# Antibody Fv variants against a Ner winged helix-turn-helix protein

The target is a Ner winged helix-turn-helix DNA-binding domain-containing protein from Desulfuromonas.

Target sequence (residues cited without a prefix): MAEQEVTPQTPLEIKIALMRKNCLQADIARTCEVSRSHVNRVIQGNVVSDRVQRQIASEIGYPVEEVFPDRYPASGPGPRVQPVEHRAAS

Starting Fv (heavy chain H: and light chain L:, each numbered sequentially): VH: EVQLVESGGSVVQPGRALRLSCAASGITLSDDNSYWVRQAPGKGLEWLGVIKYKTGKTYYADSVKGRFTISRDNSKNTLYLQMNSLRIEDTAVYYCAKINLGSPLSDEIDDVWGQGTTVTVSS VL: QSVLTQPRSVSGSPGQSVTISCTGTSSDPVDFDAASWYQQHPGKAPKFMIYDVSERASGVPDRFSGSKSGNTASLIISGLQAEDEADYYCSSFPDQNHRVFGGGTQLTVL

Folding the sequences together gives this model.
Amino acid sequence: MAEQEVTPQTPLEIKIALMRKNCLQADIARTCEVSRSHVNRVIQGNVVSDRVQRQIASEIGYPVEEVFPDRYPASGPGPRVQPVEHRAAS
Amino acid sequence: EVQLVESGGSVVQPGRALRLSCAASGITLSDDNSYWVRQAPGKGLEWLGVIKYKTGKTYYADSVKGRFTISRDNSKNTLYLQMNSLRIEDTAVYYCAKINLGSPLSDEIDDVWGQGTTVTVSS
Amino acid sequence: QSVLTQPRSVSGSPGQSVTISCTGTSSDPVDFDAASWYQQHPGKAPKFMIYDVSERASGVPDRFSGSKSGNTASLIISGLQAEDEADYYCSSFPDQNHRVFGGGTQLTVL
Repeated sequence: MAEQEVTPQTPLEIKIALMRKNCLQADIARTCEVSRSHVNRVIQGNVVSDRVQRQIASEIGYPVEEVFPDRYPASGPGPRVQPVEHRAAS
Repeated sequence: EVQLVESGGSVVQPGRALRLSCAASGITLSDDNSYWVRQAPGKGLEWLGVIKYKTGKTYYADSVKGRFTISRDNSKNTLYLQMNSLRIEDTAVYYCAKINLGSPLSDEIDDVWGQGTTVTVSS
Repeated sequence: QSVLTQPRSVSGSPGQSVTISCTGTSSDPVDFDAASWYQQHPGKAPKFMIYDVSERASGVPDRFSGSKSGNTASLIISGLQAEDEADYYCSSFPDQNHRVFGGGTQLTVL
């Protein structure tokens, strides 16, 4: 029986989720055209970058507001947005 | 040595087409994003578009969308810019450029540029 | 549509410091955490100087530094030298797939 997956939020959980998707931090860096250290700083919560955070969330298949809740606090009821993984190929 | 060399620039009339080439050596174009930039005489740099390393997907500036097409031939390690329906305002030096993250153990980024090829559109 | 605004020109004397600003708009946000800077001498290709706001590219002297505050990135050049006379461009990303350059700043060393 597979264990229930929790939405990755800690740096370690995000790194594990990326590895499960066969996605290196370097792949995020290449796509976003930033350094590998910059991507790691975003994962660690030391740098806030909407573009890099959305790319990370897209690769691991979770909504960005669930992966980075401090950056994207939940709002009240409102329009439902497309899940990030449906939009990743654009 | 890492090098990008553009070619194919010439003098052409408005409405014509032209294809530019960018040959890479010392790096593999498909490992990172590659892009085109132009600079009209006495003007600034204008980003034209990108081809994404992993997907090969292309994106363009509004000024050239629908007229210009970026492609890459991985077997020749060469980037292309197909320019259709050329206008006088497309007169510029055209640069190809590539982000180079290099080895996974390196944290440095390099942004490698060619020396440019000149396109002149005049009647 | 995003436009990065730079001053048209700045000047300074040898040994002084200058700051070149690069400002986006709140209506067209740009990822200034990915801001980069290029130097261009007449007749030459642009040279990659700064990435990730403040990281110097290989071979760039430490008198070149970068910073950001809010919607503005800054290139700071201290200890001005005659060879610093050039055009300077900022660059960043308005979205996941597009890059833009600022309009450029001509630096004159008097």

All structures and binding effects described here are computed predictions, and none has been measured.

## 1. Mutant at H:Gly102 and L:Asp33

The starting design receives lysine in place of H:Gly102, whose backbone hydrogen-bonds to the target's Arg30, and tyrosine in place of L:Asp33, which rests against Val47. The mutant ranks about level, so the start remains the best design so far. Tyrosine still meets Val47, while lysine finds no stable partner. A new salt bridge from H:Asp107 to Arg36 may offset the lost bond.

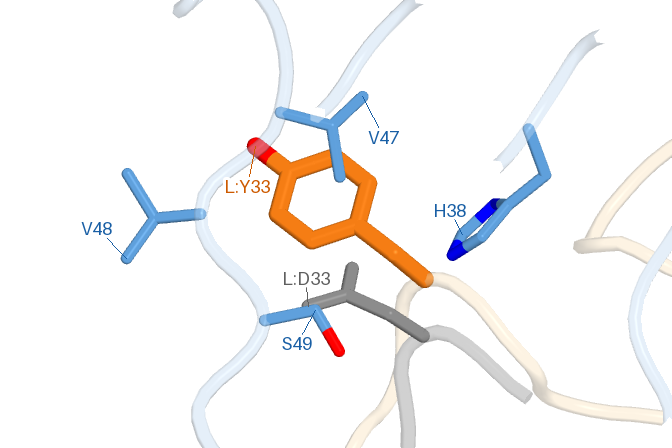
Tyrosine in place of L:Asp33 near His38, Val47, Val48 and Ser49, with the old side chain gray, the new one orange and target residues blue. Each close-up shows one of several predicted models, with close polar atoms joined by dashes; some don't hold up in repeat predictions, and the text doesn't count them.

## 2. Mutant at H:Pro104 and L:Arg99

Tyrosines go in place of H:Pro104, whose backbone bonds to Arg36, and L:Arg99, which forms a salt bridge with Glu33. This mutant ranks far lower and is discarded. Neither tyrosine holds a target contact. Lost charge pairing and a disturbed CDR-H3 could both contribute.

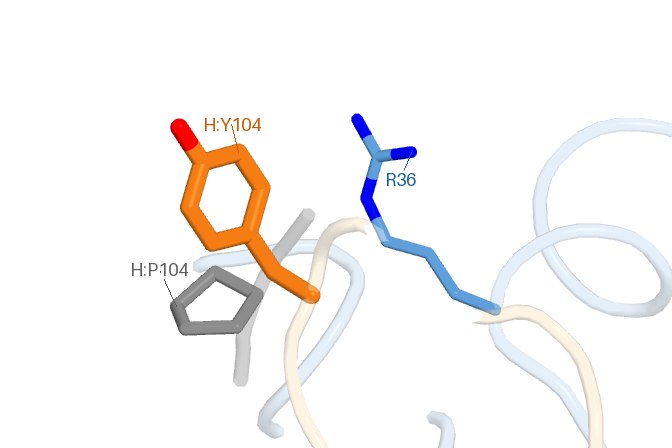
Tyrosine in place of H:Pro104, with Arg36.

## 3. Mutant at H:Ile109 and L:Gln96

Leucines are introduced in place of H:Ile109, which lies against Val34 and Ser35, and L:Gln96, which touches Arg51 and hydrogen-bonds to Gln55. The pair is predicted to improve binding and becomes the best design so far. H:Leu109 keeps Val34, and L:Leu96 settles against Cys32. That nonpolar contact may outweigh the lost hydrogen bond, although neither mutation is tested alone.

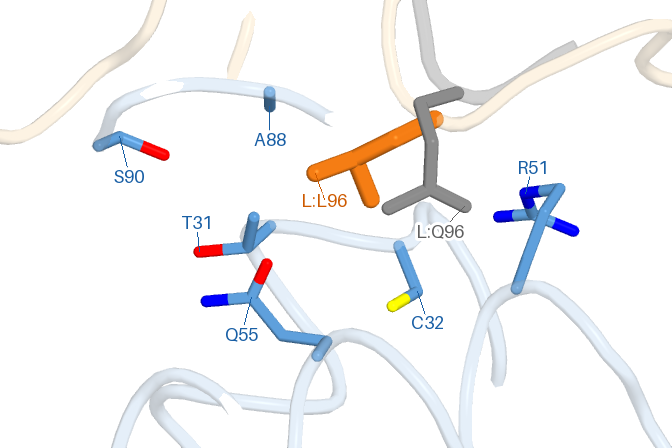
Leucine in place of L:Gln96, with Thr31, Cys32, Arg51 and Gln55.

## 4. Mutant at H:Ile99 and H:Gly102

This mutant has valine in place of H:Ile99, which contacts Glu33, and lysine in place of H:Gly102, whose backbone now bonds to Arg36. Its rank is essentially unchanged, and it is not retained. Valine still reaches Glu33, suggesting that a smaller aliphatic group suffices. Lysine again has no lasting contact.

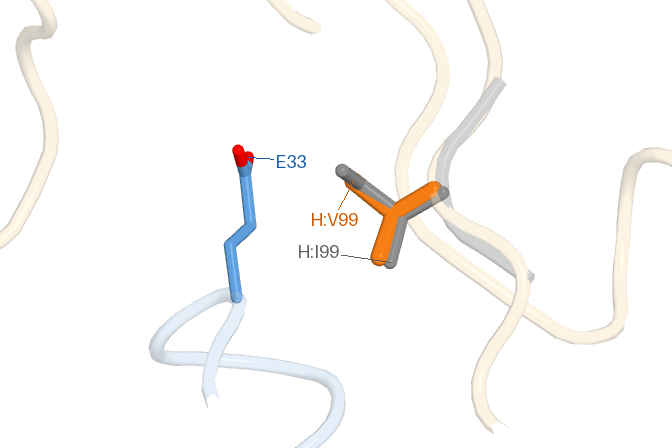
Valine in place of H:Ile99, with Glu33.

## 5. Mutant at H:Val50 and L:Asp31

Isoleucine stands in place of H:Val50, which grazes Glu33, and asparagine in place of L:Asp31, which bonds to Ser49 and pairs with Arg51. Predicted binding hardly changes, and neither mutation is kept. Isoleucine remains peripheral, and asparagine only brushes Asp50. Nearby L:Asp33 takes over the Ser49 bond, perhaps compensating.

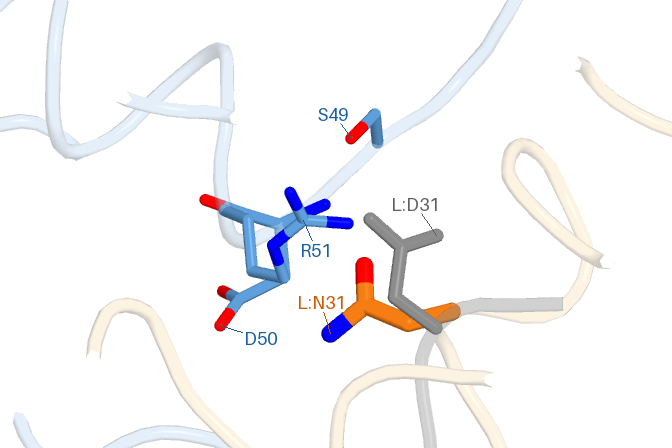
Asparagine in place of L:Asp31, with Ser49, Asp50 and Arg51.

## 6. Mutant at L:Asp52

The single mutation is serine in place of L:Asp52, a CDR-L2 residue that touches His38 and bonds to both the backbone and side chain of Ser35. The mutant is far inferior by the score and is rejected. Serine keeps His38 and the backbone bond but loses the Ser35 hydroxyl, and some heavy-chain contacts disappear. A carboxylate probably anchors this loop better than a short, neutral side chain.

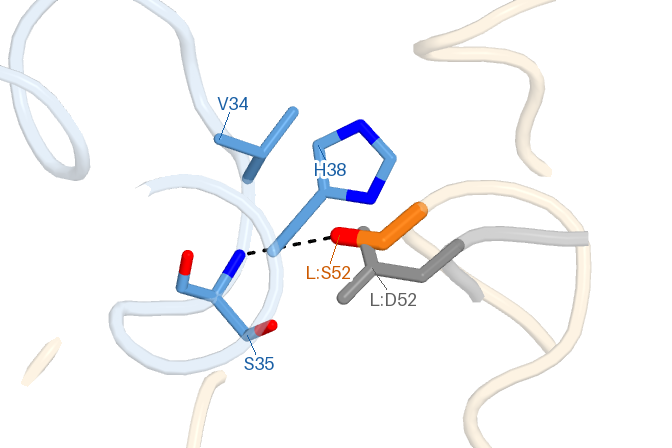
Serine in place of L:Asp52, with Val34, Ser35 and His38.

## 7. Mutant at H:Tyr53 and L:Phe93

Alanine in place of H:Tyr53 is combined with isoleucine in place of L:Phe93. The tyrosine lies along Arg30 and bonds to the Asp27 backbone, while the phenylalanine contacts Glu33 and Arg51. The combination ranks lower and is dropped. Isoleucine preserves both contacts and adds a backbone bond to Arg51, whereas alanine loses its partners. The missing tyrosine is thus the likelier, though unproven, cause.

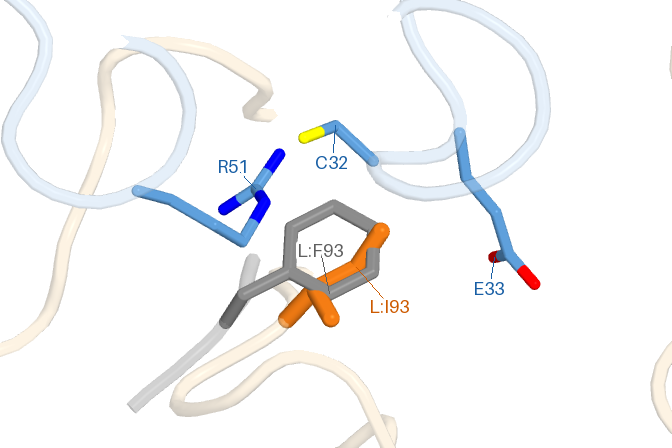
Isoleucine in place of L:Phe93, with Cys32, Glu33 and Arg51.

## 8. Mutant at L:Arg99

Proline is placed in CDR-L3 in place of L:Arg99, the salt-bridge partner of Glu33. This is predicted to impair binding severely and is not adopted. No reliable binding arrangement emerges. Together with mutant 2, the result suggests that the positive charge matters, although proline may also distort the loop.

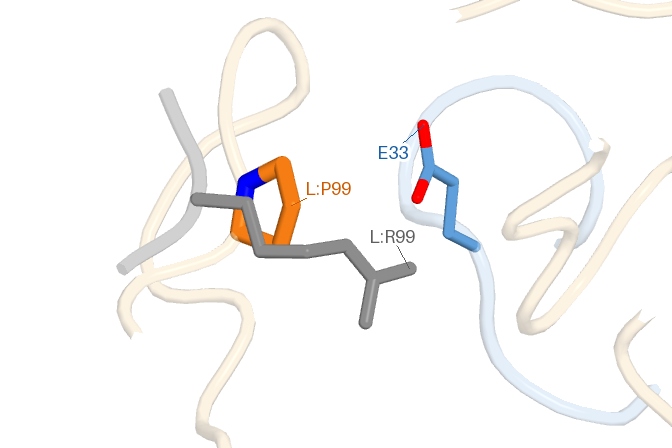
Proline in place of L:Arg99, superposed on the earlier pose beside Glu33.

## 9. Mutant at H:Leu101

Here phenylalanine sits in place of H:Leu101, which nestles against Ala29, Arg30 and Arg36 and makes a backbone bond to Arg36. The mutant is inferior by the score, so leucine stays. The ring keeps Ala29 and Arg30 but loses Arg36, and may fit this helical surface less well than a branched aliphatic group.

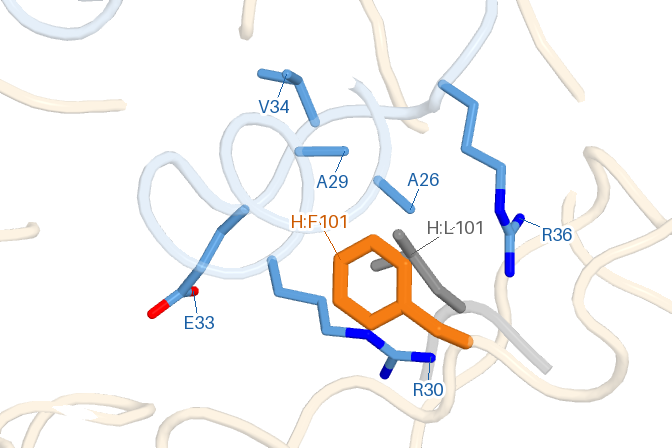
Phenylalanine in place of H:Leu101, with Ala29, Arg30 and Arg36.

## 10. Mutant at H:Leu105, L:Phe32 and L:Ala35

The mutations are phenylalanine in place of H:Leu105, tryptophan in place of L:Phe32 and valine in place of L:Ala35. None of the original residues engages the target consistently. The mutant ranks higher and is now the best design so far. Of the new side chains, only phenylalanine reaches the target, just skimming Arg36. The pose shifts, however: H:Pro104 meets Leu24, H:Gly102 bonds to Arg30 and L:Asp33 bonds to His38. The benefit may come indirectly from reshaped loops.

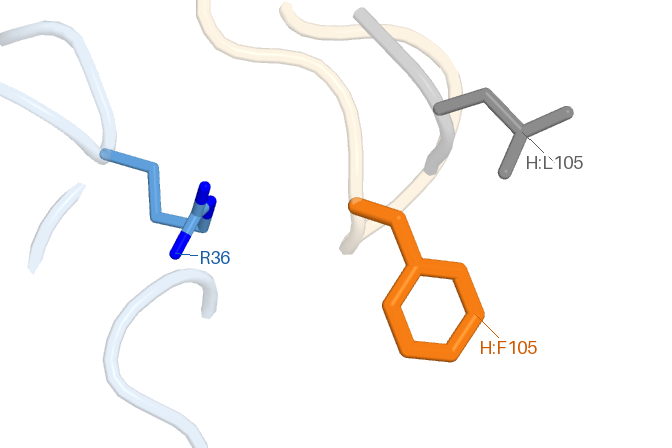
Phenylalanine in place of H:Leu105 beside Arg36, with the earlier binder superposed on the new pose.

## 11. Mutant at L:Asp52

Glutamate is tried in place of L:Asp52, which still holds Ser35 and His38. The two designs are comparable by the score, and aspartate is retained. Glutamate preserves both Ser35 bonds and adds a salt bridge to Arg41, but H:Asp107 loses its bridge to Arg36. Either acid appears to serve.

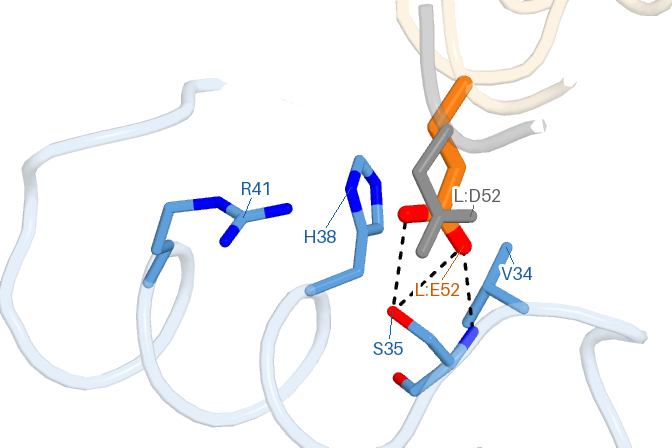
Glutamate in place of L:Asp52, with Ser35, His38 and Arg41.

## 12. Mutant at H:Pro104, L:Val30 and L:Leu96

This mutant carries tryptophan in place of H:Pro104, aspartate in place of L:Val30 and phenylalanine in place of L:Leu96. The proline contacts Leu24, the valine grazes Arg87 and the leucine contacts Cys32. The set is predicted to impair binding and is discarded. In a shifted pose, aspartate pairs with Arg71, phenylalanine moves to Arg51 and Val84, and tryptophan scarcely reaches Arg36. Losing Leu24, Cys32 and the H:Asp107 salt bridge may outweigh these gains.

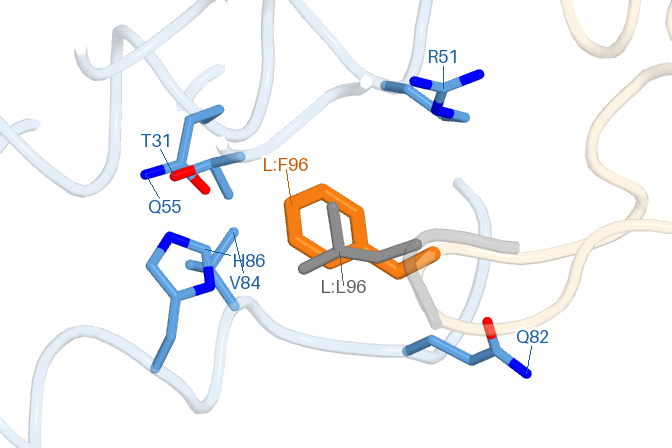
Phenylalanine in place of L:Leu96 near Arg51, Gln55 and Val84, with the earlier binder superposed on the new pose.

## 13. Mutant at H:Tyr59 and L:Asp52

Arginine in place of H:Tyr59, which has no persistent target contact, accompanies isoleucine in place of L:Asp52, the partner of Ser35 and His38. The result ranks much lower and is rejected. The pose moves, arginine gains no partner, and isoleucine rests on Val34 and His38 without bonding to Ser35. As in mutant 6, removing the carboxylate is the probable cost.

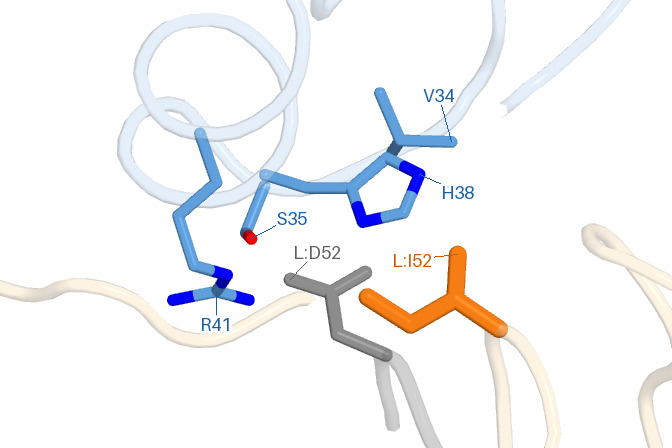
Isoleucine in place of L:Asp52, with Val34, Ser35 and His38.

## 14. Mutant at H:Phe105 and L:Pro94

Glutamate goes in place of H:Phe105, at the edge of Arg36, and leucine in place of L:Pro94, which has no regular target partner. The ranking barely moves, and the mutant is set aside. Neither new residue engages the target, and the pose shifts, exchanging some heavy-chain contacts for others. The ring at H:105 seems dispensable.

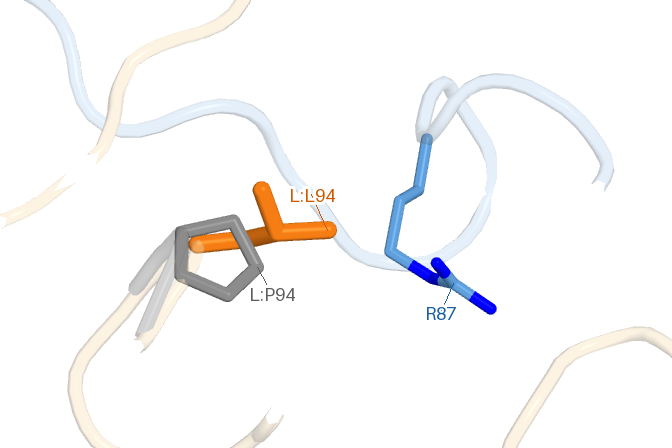
Leucine in place of L:Pro94 with Arg87, the earlier binder being superposed on the new pose.

## 15. Mutant at L:Asp28, L:Asp33 and L:Val35

CDR-L1 receives glutamate in place of L:Asp28, tyrosine in place of L:Asp33 and alanine in place of L:Val35. L:Asp28 pairs with Arg87, L:Asp33 bonds to His38 and Ser49 and pairs with Arg51, and L:Val35 has no steady partner. This mutant ranks lower and is not kept. Both salt bridges vanish, alanine stays out of contact, and tyrosine lies against Val47 and Val48 with a backbone bond to His38. The tyrosine tolerated in mutant 1 may cost more now that L:Asp33 has polar partners, but the three effects cannot be separated.

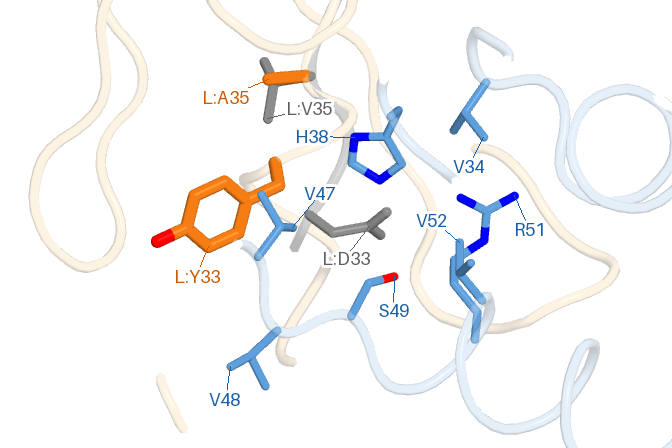
Tyrosine in place of L:Asp33 and alanine in place of L:Val35, with His38, Val47, Val48, Ser49 and Arg51.

## 16. Mutant at H:Asn33, H:Ile99 and L:Pro29

The mutations are leucine in place of H:Asn33, tyrosine in place of H:Ile99 and threonine in place of L:Pro29. The asparagine bonds to Glu33 and the Arg30 backbone, the isoleucine contacts Glu33, and the proline lacks a stable contact. By the score the mutant is inferior, and it is dropped. Tyrosine adds bonds to the Ala29 and Val34 backbones, and threonine gains nothing. Leucine touches Glu33 but cannot replace asparagine's hydrogen bonds, which plausibly explains the decline.

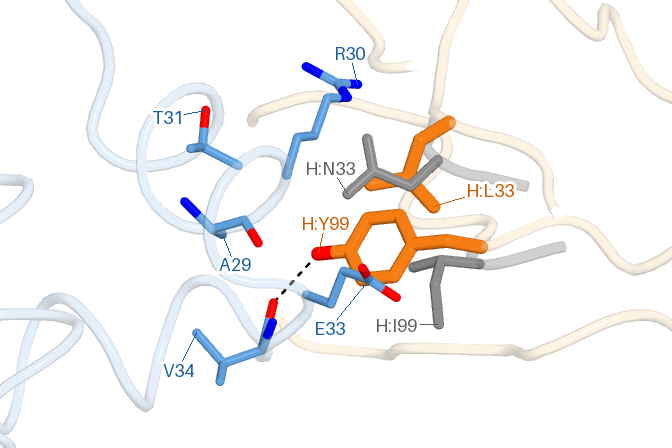
Tyrosine in place of H:Ile99 and leucine in place of H:Asn33, with Ala29, Arg30, Glu33 and Val34.

## 17. Mutant at H:Tyr35 and H:Leu101

Asparagine is put in place of H:Tyr35, which lightly touches Glu33, and glutamate in place of H:Leu101, which sits against Ala29 and Arg30. The pair is predicted to impair binding greatly and is rejected. The complex cannot be modelled with confidence. Glutamate may bring charge onto a nonpolar contact near Glu33, while removing tyrosine could weaken support for the loops.

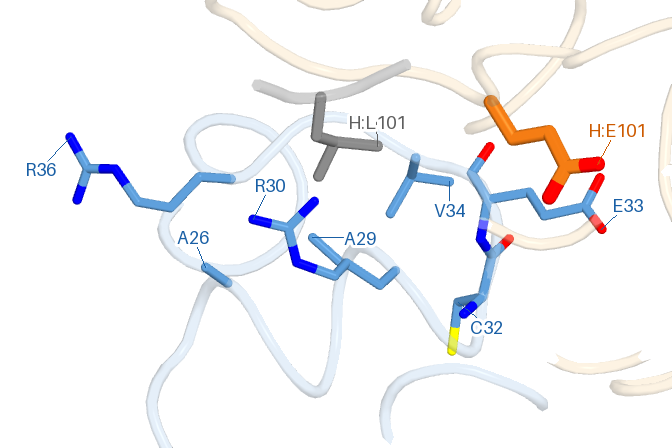
Glutamate in place of H:Leu101, superposed on the earlier pose near Ala29, Arg30, Glu33 and Arg36.

## 18. Mutant at L:Phe93

The only mutation is asparagine in place of L:Phe93, which lies against Glu33 and Arg51. The mutant is superior by the score and is carried forward. Asparagine hydrogen-bonds to Glu33 while keeping Arg51, and L:Asp31 gains contacts with Val48 and the Asp50 backbone. An amide probably suits this charged site better than a nonpolar ring.

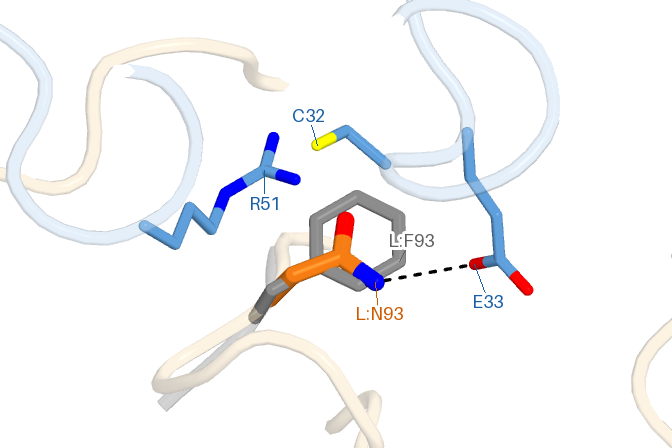
Asparagine in place of L:Phe93, with Cys32, Glu33 and Arg51.

## Final design and target preferences

Mutant 18 is the best design overall, combining its asparagine with the mutations of mutants 3 and 10. It ranks far higher than the start, and its interface is predicted with confidence.

Final sequences: VH: EVQLVESGGSVVQPGRALRLSCAASGITLSDDNSYWVRQAPGKGLEWLGVIKYKTGKTYYADSVKGRFTISRDNSKNTLYLQMNSLRIEDTAVYYCAKINLGSPFSDELDDVWGQGTTVTVSS VL: QSVLTQPRSVSGSPGQSVTISCTGTSSDPVDWDAVSWYQQHPGKAPKFMIYDVSERASGVPDRFSGSKSGNTASLIISGLQAEDEADYYCSSNPDLNHRVFGGGTQLTVL

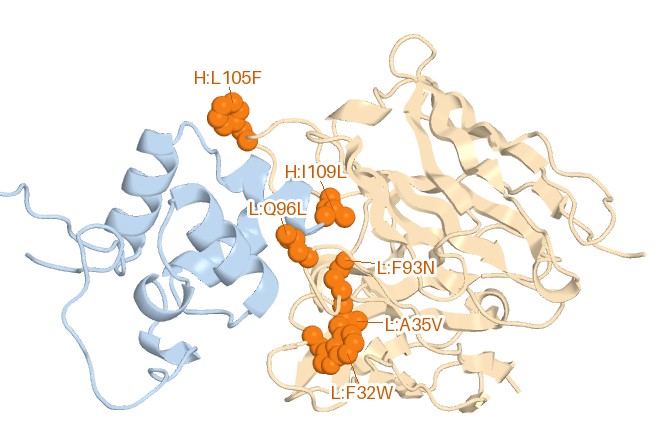
The final complex, with the target pale blue, the binder pale orange and side chains that differ from the start as orange spheres.

The predictions favor surrounding the target's Glu33 with arginine at L:99 and hydrogen-bonding amides at H:33 and L:93. They also favor a carboxylate at L:52, either aspartate or glutamate, for Ser35. Further aspartates meet the target's basic residues: H:32 pairs with Arg30, H:107 with Arg36, L:33 with Arg51, and L:28 and L:31 with Arg71, although the charge at L:31 appears replaceable in an earlier pose.

For packing, the models favor leucine at H:101 against Ala29 and Arg30, and tyrosine at H:53 along Arg30. Leucines at H:109 and L:96, beside Val34 and Cys32, are supported as a pair.

The predictions argue most clearly against removing the charge at L:99 or L:52, and against an aromatic ring at H:101. Glutamate at H:101, large aromatics at H:104 and leucine at H:33 also look unfavorable, but each is tested only alongside other mutations.